Side-chain swaps in a minibinder against a Rhodococcus tRNA methyltransferase

The target is tRNA (guanine-N1)-methyltransferase from Rhodococcus, or possibly one domain of it.

Target sequence: MDIPPLHEDLPTVRAWVQESTVWTARRGGRLVGAVRGTADGTAWQIGRLMVAPDLAGNGLGRRLLQHVEQNAPEHTTSFELFTGSKSVRNIRLYTRAGYSQLPPDPSHIPGVVYLSKPNAINSD

The binding site spans the target's strands and neighboring helices and loops, mixing hydrophobic side chains with arginines. The 68-residue binder meets it with a short strand and three helices.

Starting binder sequence: METFHKPEEQDFDFLQSADYLFELPPKERKKTLKEYKKILKEMEKKGIKNELYEALKAAVEMFEFAEN

This is the structural model for those sequences.
Amino acid sequence: MDIPPLHEDLPTVRAWVQESTVWTARRGGRLVGAVRGTADGTAWQIGRLMVAPDLAGNGLGRRLLQHVEQNAPEHTTSFELFTGSKSVRNIRLYTRAGYSQLPPDPSHIPGVVYLSKPNAINSD
Amino acid sequence: METFHKPEEQDFDFLQSADYLFELPPKERKKTLKEYKKILKEMEKKGIKNELYEALKAAVEMFEFAEN
Repeated sequence: MDIPPLHEDLPTVRAWVQESTVWTARRGGRLVGAVRGTADGTAWQIGRLMVAPDLAGNGLGRRLLQHVEQNAPEHTTSFELFTGSKSVRNIRLYTRAGYSQLPPDPSHIPGVVYLSKPNAINSD
Repeated sequence: METFHKPEEQDFDFLQSADYLFELPPKERKKTLKEYKKILKEMEKKGIKNELYEALKAAVEMFEFAEN
């Protein structure tokens, strides 16, 4: 059986992982979550937050979010992220974590909510 | 309790799949997830449960539930 490759550019994924901060979450040997942070100037762009659905109500998403924030570059002044406007659970998670929705911007994609939180260690 | 780690070799197939899926429009993502499920069934039929299998299974599990 020929199993199609998931992606042709595995070295590209390795470079991408090395150039950003990626955290995986495991429960025993099981992969149950992941999150990515990428520097954009002094903003820490957080994305790709994933949680296994059987653990969604167990606080794993919040702990992953805290972890990627705590591992931001030292000079980070704000944490920034976006999610679908219908992603009520994600919006609630971010709001409870201190994120606020950004004002509308012409560059924003319709159907997407953009949120930010100041980094308390670096008040700007 | 869950533990957090930097990615290891066994995580790259999953990370590659997740990166690809996140870039797809929702309709195309659903189509791709259906194809992954077909591949998983073929691998199970042949008794293949290697790291690629685990990566595809994790991707389907996390994205299919989140889409619903």

Effects on binding are inferred from computed structures of the complex and ratings of their interfaces, so neither structures nor outcomes are measured. Each variant makes one swap in the best design so far, and the swap is carried forward only if it ranks better.

1. In the binder's first helix, D19 forms salt bridges with target R36 and R48. What happens with D to S at position 19? Result: The variant ranks worse. S19 hydrogen-bonds to target E8, but the salt bridges disappear, as does the one between binder E23 and target R48. A neutral hydroxyl seems a poor substitute for a negative charge beside these arginines.

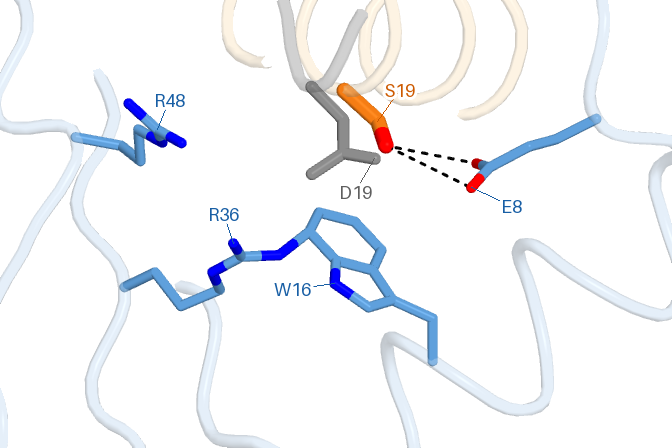
D to S at position 19, with the old side chain in gray, the new one in orange, and target E8, W16, R36 and R48 in blue. In every panel, a dashed line is a polar contact in that particular model; some don't hold up in repeat predictions, and the text doesn't count them.

2. Binder Q16, on the same helix, rests against target V13. How does Q to D at position 16 fare? Result: The swap is predicted to impair binding, and the model finds no reliable placement for the binder. Aspartate is shorter and charged, so it may be ill suited to this hydrophobic contact.

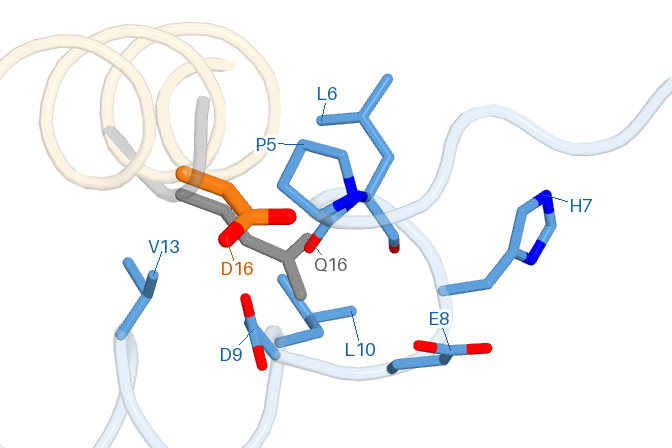
Q to D at position 16, beside target residues P5 through L10 and V13.

3. Early in the first helix, binder Q10 lies against target R26. What is the effect of Q to W at position 10? Result: By the model, this variant is less likely to bind. Its bound arrangement is uncertain, though one possibility is that the bulky indole crowds the area around target R26.

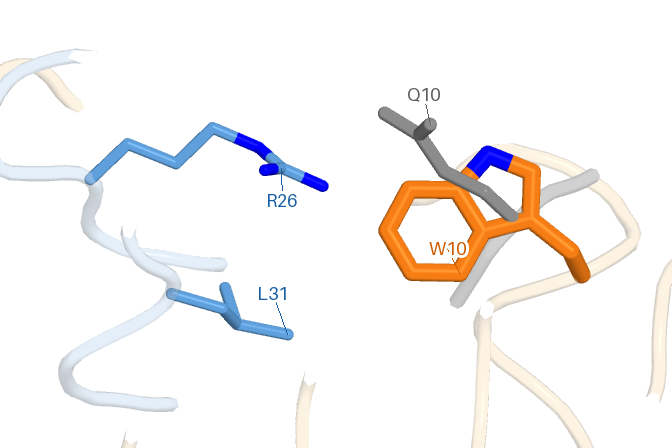
Q to W at position 10, with target R26 and L31.

4. Binder L15 reaches from the first helix to V22 on a target strand. What follows from L to V at position 15? Result: The swap is predicted to be tolerated, without gain, so leucine stays. V15 touches target W16 as well as V22. Other contacts shift too: binder F14 trades target M50 for T24, and binder D13 replaces L52 against target L6. The smaller hydrophobic side chain apparently fits, with gains and losses balancing.

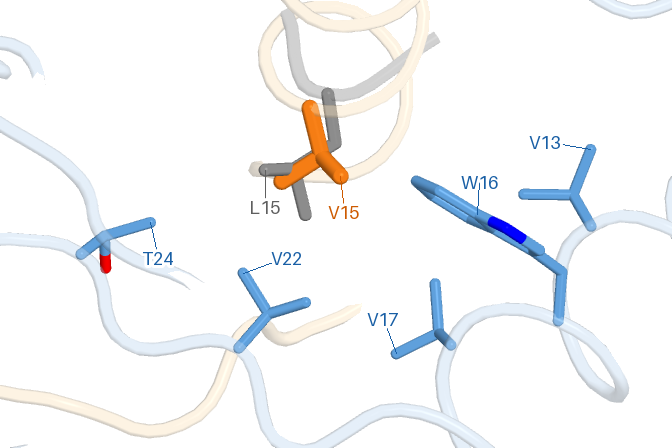
L to V at position 15, among target V13, W16, V17, V22 and T24.

5. In the loop after the binder's strand, P7 contacts target V17 and V22. How does P to A at position 7 compare? Result: It ranks about the same and is not kept. A7 loses target V17 but still touches V22 and forms a backbone hydrogen bond with it. Alanine has the backbone NH that proline lacks, and the new bond may offset the lost packing.

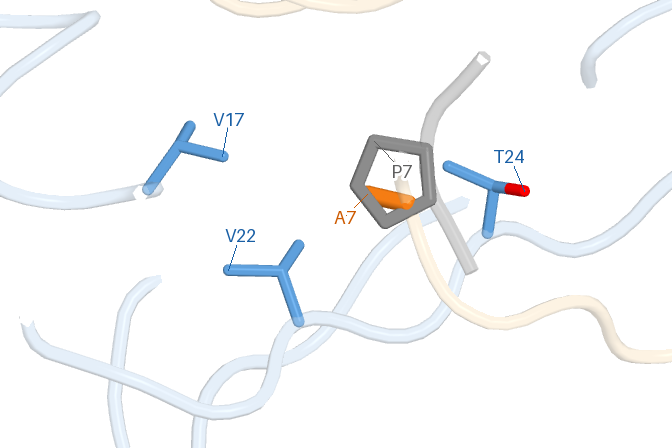
P to A at position 7, near target V17, V22 and T24.

6. On the binder's strand, F4 nestles among target A25, L60, R63, L64 and H67. What does F to N at position 4 do? Result: The variant ranks far worse, and no dependable structure of the complex emerges. A small polar amide probably cannot replace the phenyl ring in this largely hydrophobic pocket between a target strand and helix.

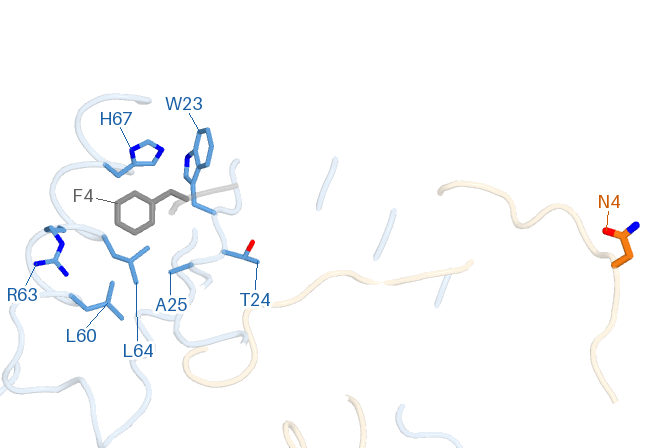
F to N at position 4, laid onto the earlier design's pose, with target A25, L60, R63, L64 and H67.

7. Binder D11, in the first helix, touches target T24 and forms a salt bridge with R26. What comes of D to Y at position 11? Result: The swap is predicted to be severely damaging. The model cannot place the binder with confidence. Losing the charge that pairs with target R26 is a likely cause, and the large ring may add crowding.

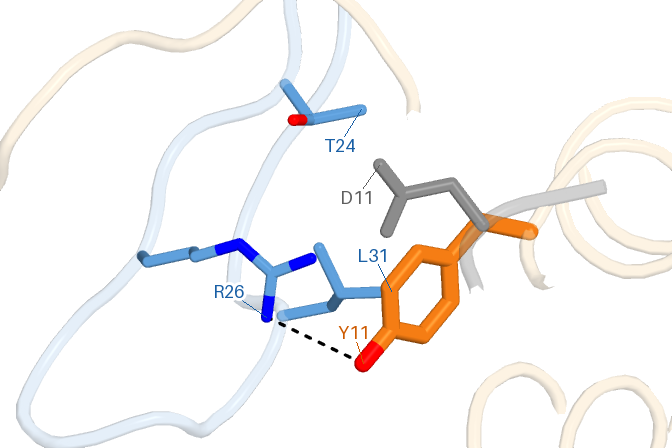
D to Y at position 11, with target T24, R26 and L31.

8. Binder I48 sits in a loop and has no consistent contact with the target. Does I to M at position 48 change the ranking? Result: The swap is predicted to be neutral, and isoleucine stays. M48 makes no lasting contact either, so the interface probably feels little of this exchange between hydrophobic residues.

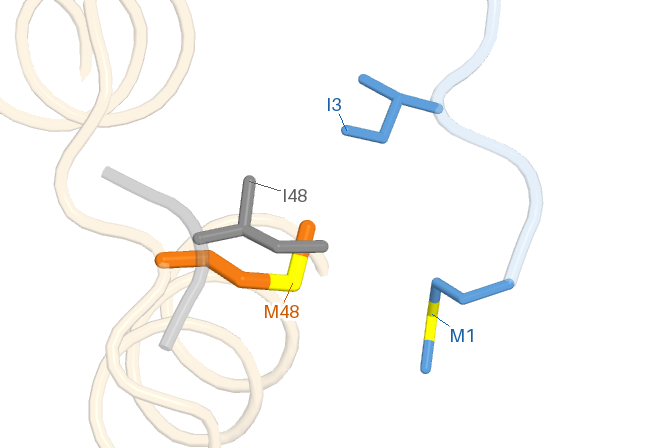
I to M at position 48, with target M1 and I3.

9. In the binder's third helix, E67 has no regular partner on the target. What happens with E to F at position 67? Result: The variant ranks better and becomes the best design so far. F67 also lacks a persistent target contact, so the contacts do not explain the gain.

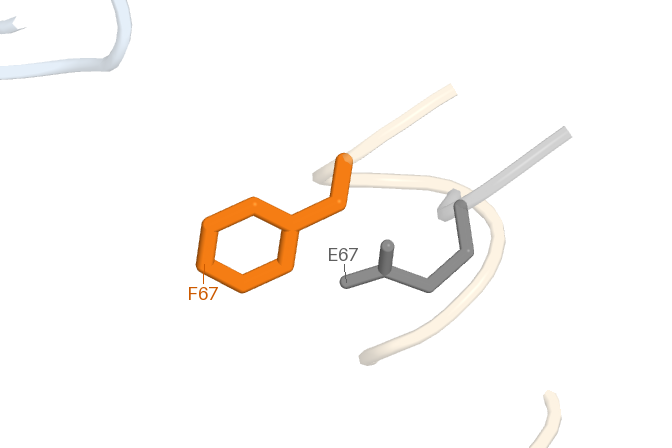
E to F at position 67, with no target residue near enough to be drawn.

10. Binder F22, in the first helix, leans on target R48 and M50. How does F to Y at position 22 fare? Result: The model expects weaker binding. Y22 keeps target M50 but touches V51 in place of R48. Accommodating the added hydroxyl may push the ring into a less favorable position.

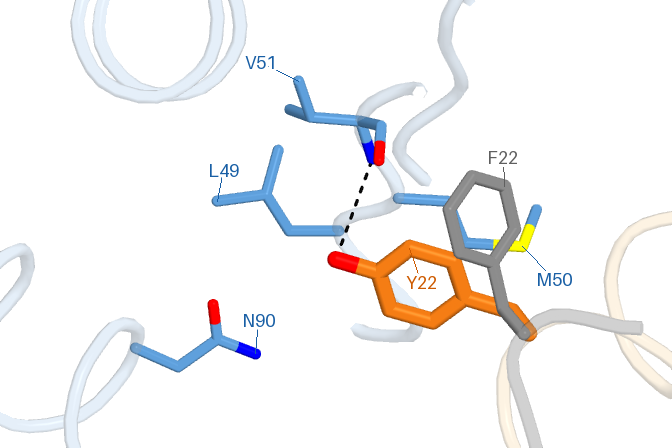
F to Y at position 22, with the old binder laid onto the new pose beside target L49, M50, V51 and N90.

11. Binder D11 pairs with target R26 and lies against T24. What is the effect of D to H at position 11? Result: This variant is far less likely to bind, by the model, and its docking is unresolved. Histidine, like tyrosine, brings a ring and no negative charge, which suggests that the site favors a small acidic side chain.

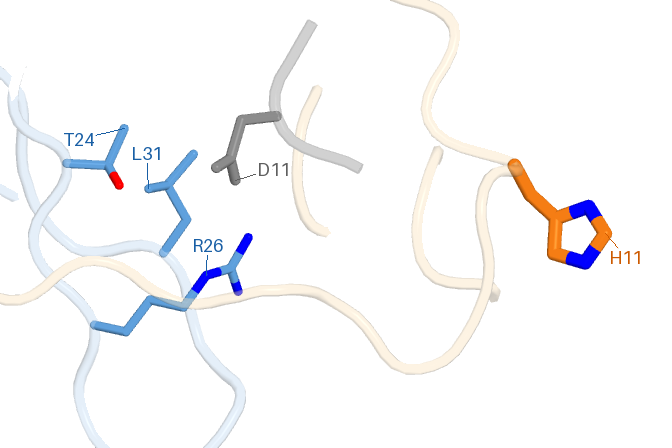
D to H at position 11, laid onto the earlier design's pose, with target T24, R26 and L31.

12. Binder F4 occupies the pocket lined by target A25, L60, R63, L64 and H67. What follows from F to I at position 4? Result: The ranking is essentially unchanged, so phenylalanine stays. I4 keeps target R63, L64 and H67, loses A25 and L60, and picks up W23. Nearby, binder E2 and H5 add hydrogen bonds with target R63 and T24, respectively. Set beside asparagine, this suggests that hydrophobic bulk matters more here than aromaticity.

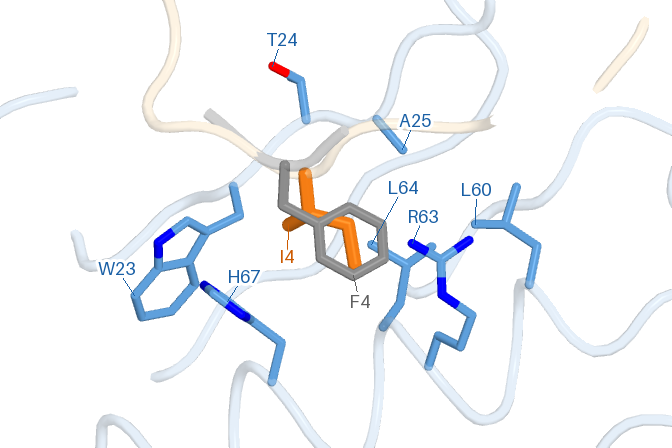
F to I at position 4, among target W23, A25, L60, R63, L64 and H67.

13. In the best design so far, F12 of the first helix lies along target helix residues V13, R14 and V17. How does F to Y at position 12 compare? Result: Tyrosine is predicted to be tolerated but offers no advantage and is not kept. Y12 holds the same contacts and adds target L10, while binder I39 loses target I3. The shared ring probably does the work, with room here for a hydroxyl.

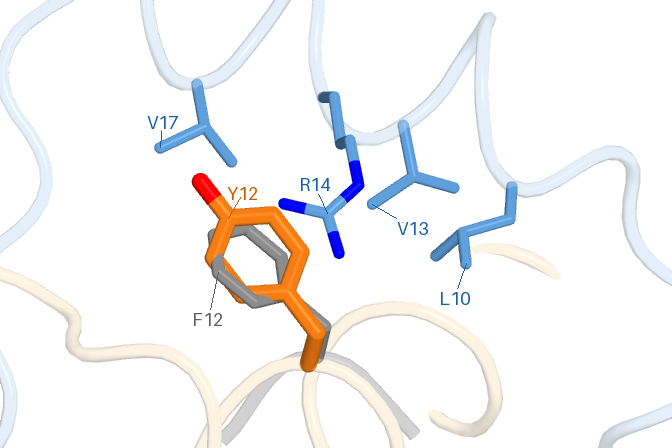
F to Y at position 12, with target L10, V13, R14 and V17.

14. Just before the binder's strand, E2 touches target L60 and forms a salt bridge with R63. What does E to D at position 2 do? Result: The swap is predicted to be deleterious. D2 retains these contacts and even adds a salt bridge with target R27, so the contacts leave the decline unexplained.

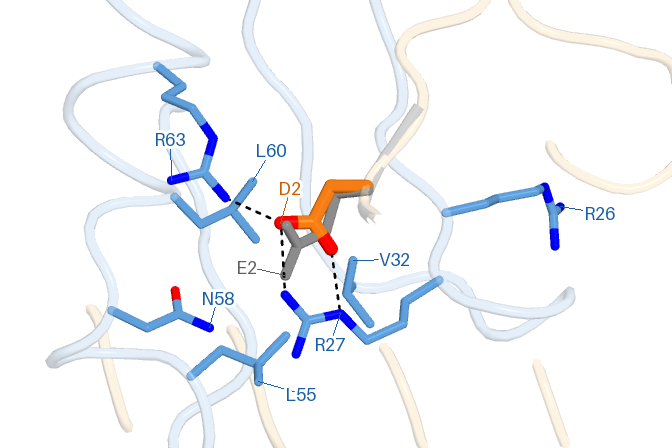
E to D at position 2, with target residues including R27, L60 and R63.

15. At the binder's N terminus, M1 only grazes target R26. What comes of M to S at position 1? Result: The swap is predicted to improve binding and joins F67 in the best design so far. S1 brushes target R26 and R27, while binder M62 loses target G33. A small polar residue may suit a chain end near arginines, but such faint contacts do not establish a cause.

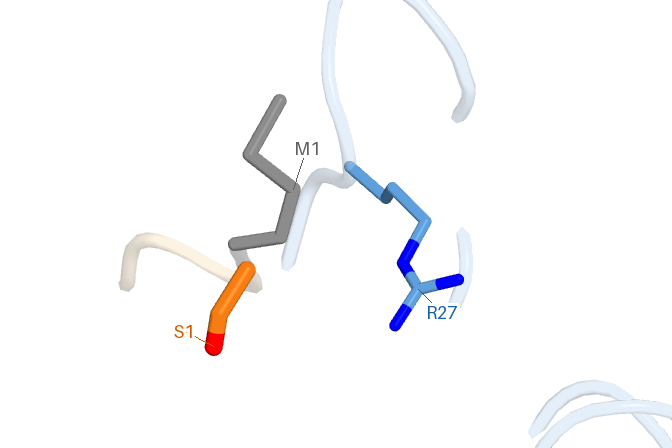
M to S at binder position 1, with target R27.

16. Binder Q16 now lies against target L6, L10 and V13. What happens with Q to Y at position 16? Result: The variant ranks worse. Y16 has no stable contact with the target, although binder D19 gains a salt bridge with target R36. Together with the aspartate variant, this suggests that glutamine's slim, flexible, uncharged side chain suits the space.

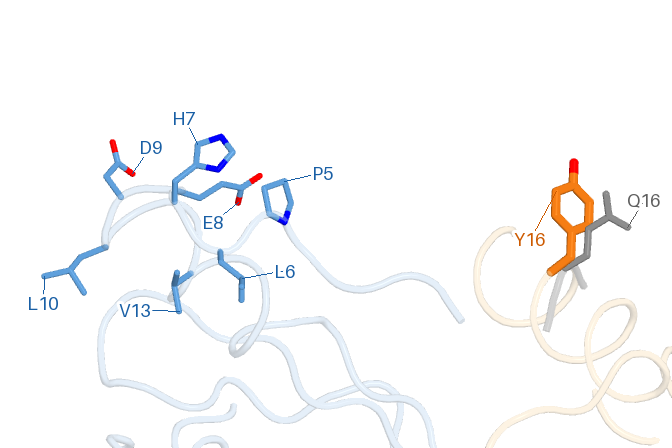
Q to Y at position 16, with target residues including L6, H7, L10 and V13.

17. Binder F4 still contacts target A25, L60, R63, L64 and H67. How does F to S at position 4 fare? Result: Binding is predicted to be greatly impaired, and the model settles on no trustworthy arrangement. Serine, like asparagine, is small and polar, and probably leaves empty a pocket that phenylalanine or isoleucine can occupy.

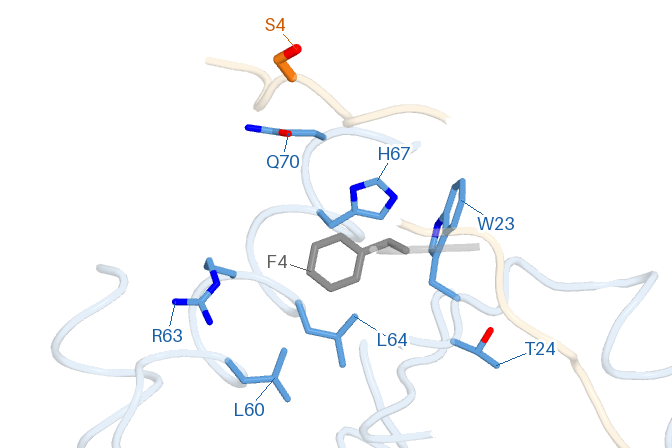
F to S at position 4, laid onto the earlier design's pose, with target W23, L60, R63, L64 and H67.

18. Binder L15 sits against target V22. What is the effect of L to I at position 15? Result: The variant ranks far worse, with no reliable complex from which to read contacts. Branching near the backbone cannot be the whole reason, since valine shares it and is tolerated in variant 4. Perhaps that branch combined with an extra carbon fits poorly, though the two swaps are made in slightly different designs.

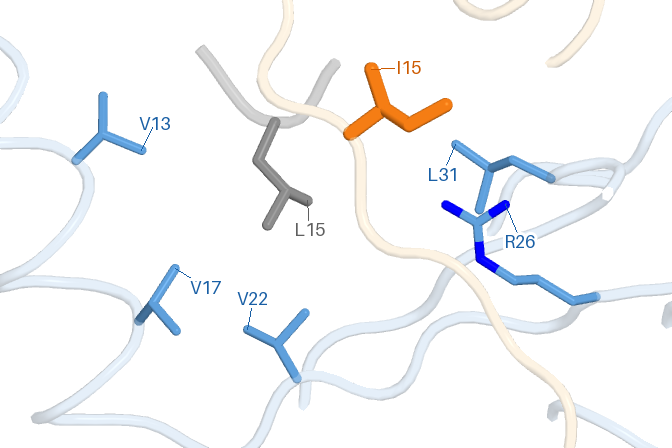
L to I at position 15, laid onto the earlier design's pose, with target V13, V17, V22, R26 and L31.

19. From the binder's third helix, F63 presses against target M50. What follows from F to V at position 63? Result: The swap is predicted to be highly advantageous and is carried forward. V63 only skims target M50, so added contact at this position does not explain the gain. A smaller side chain may let the binder's helices settle more comfortably around that methionine.

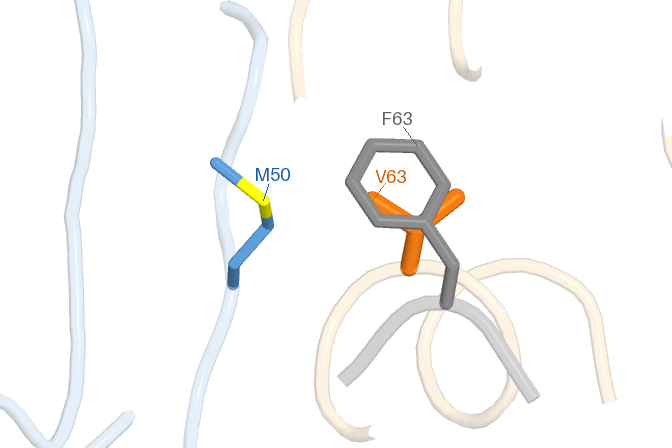
F to V at position 63, with target M50.

The best design overall is variant 19, which combines M to S at position 1, F to V at position 63 and E to F at position 67. It ranks far better than the start, and its interface is predicted with confidence.

Final binder sequence: SETFHKPEEQDFDFLQSADYLFELPPKERKKTLKEYKKILKEMEKKGIKNELYEALKAAVEMVEFAFN

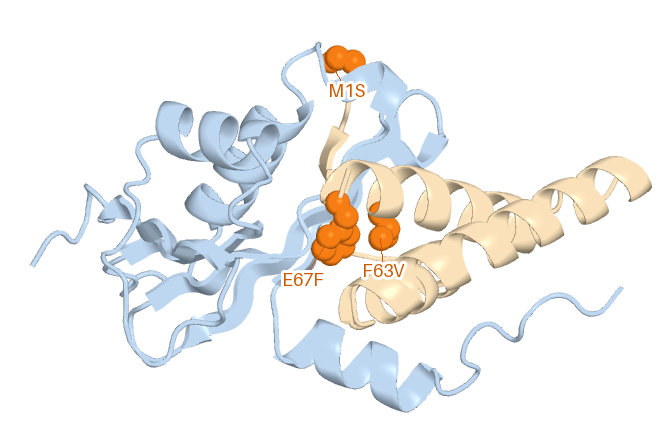
The whole final complex, with the target in pale blue, the binder in pale orange and the side chains that differ from the start as orange spheres.

The predictions favor a binder whose strand pairs with the target's, through backbone hydrogen bonds from T3 and H5 to target R26 and T24. Between them, position 4 needs a substantial hydrophobic side chain, phenylalanine or isoleucine. Acidic residues should face the target's arginines: binder D11 at R26, D19 at R48 and E2 at R63. Binder E9 and E23 add salt bridges with target R14 and R48, though neither is varied.

Along the first helix, the model favors phenylalanine or tyrosine at position 12, leucine or valine at 15, glutamine at 10 and 16, and phenylalanine at 22. Binder F14, A18, F22 and M62 cover target M50, and binder F65 extends the hydrophobic contact toward target P53. Valine at 63, serine at 1 and phenylalanine at 67 are favored despite little or no target contact.

The predictions weigh most heavily against small polar residues at binder position 4, tyrosine or histidine at 11, and isoleucine at 15. They also disfavor aspartate at 2, tryptophan at 10, aspartate or tyrosine at 16, serine at 19 and tyrosine at 22, so even a close chemical relative needs checking in its own setting.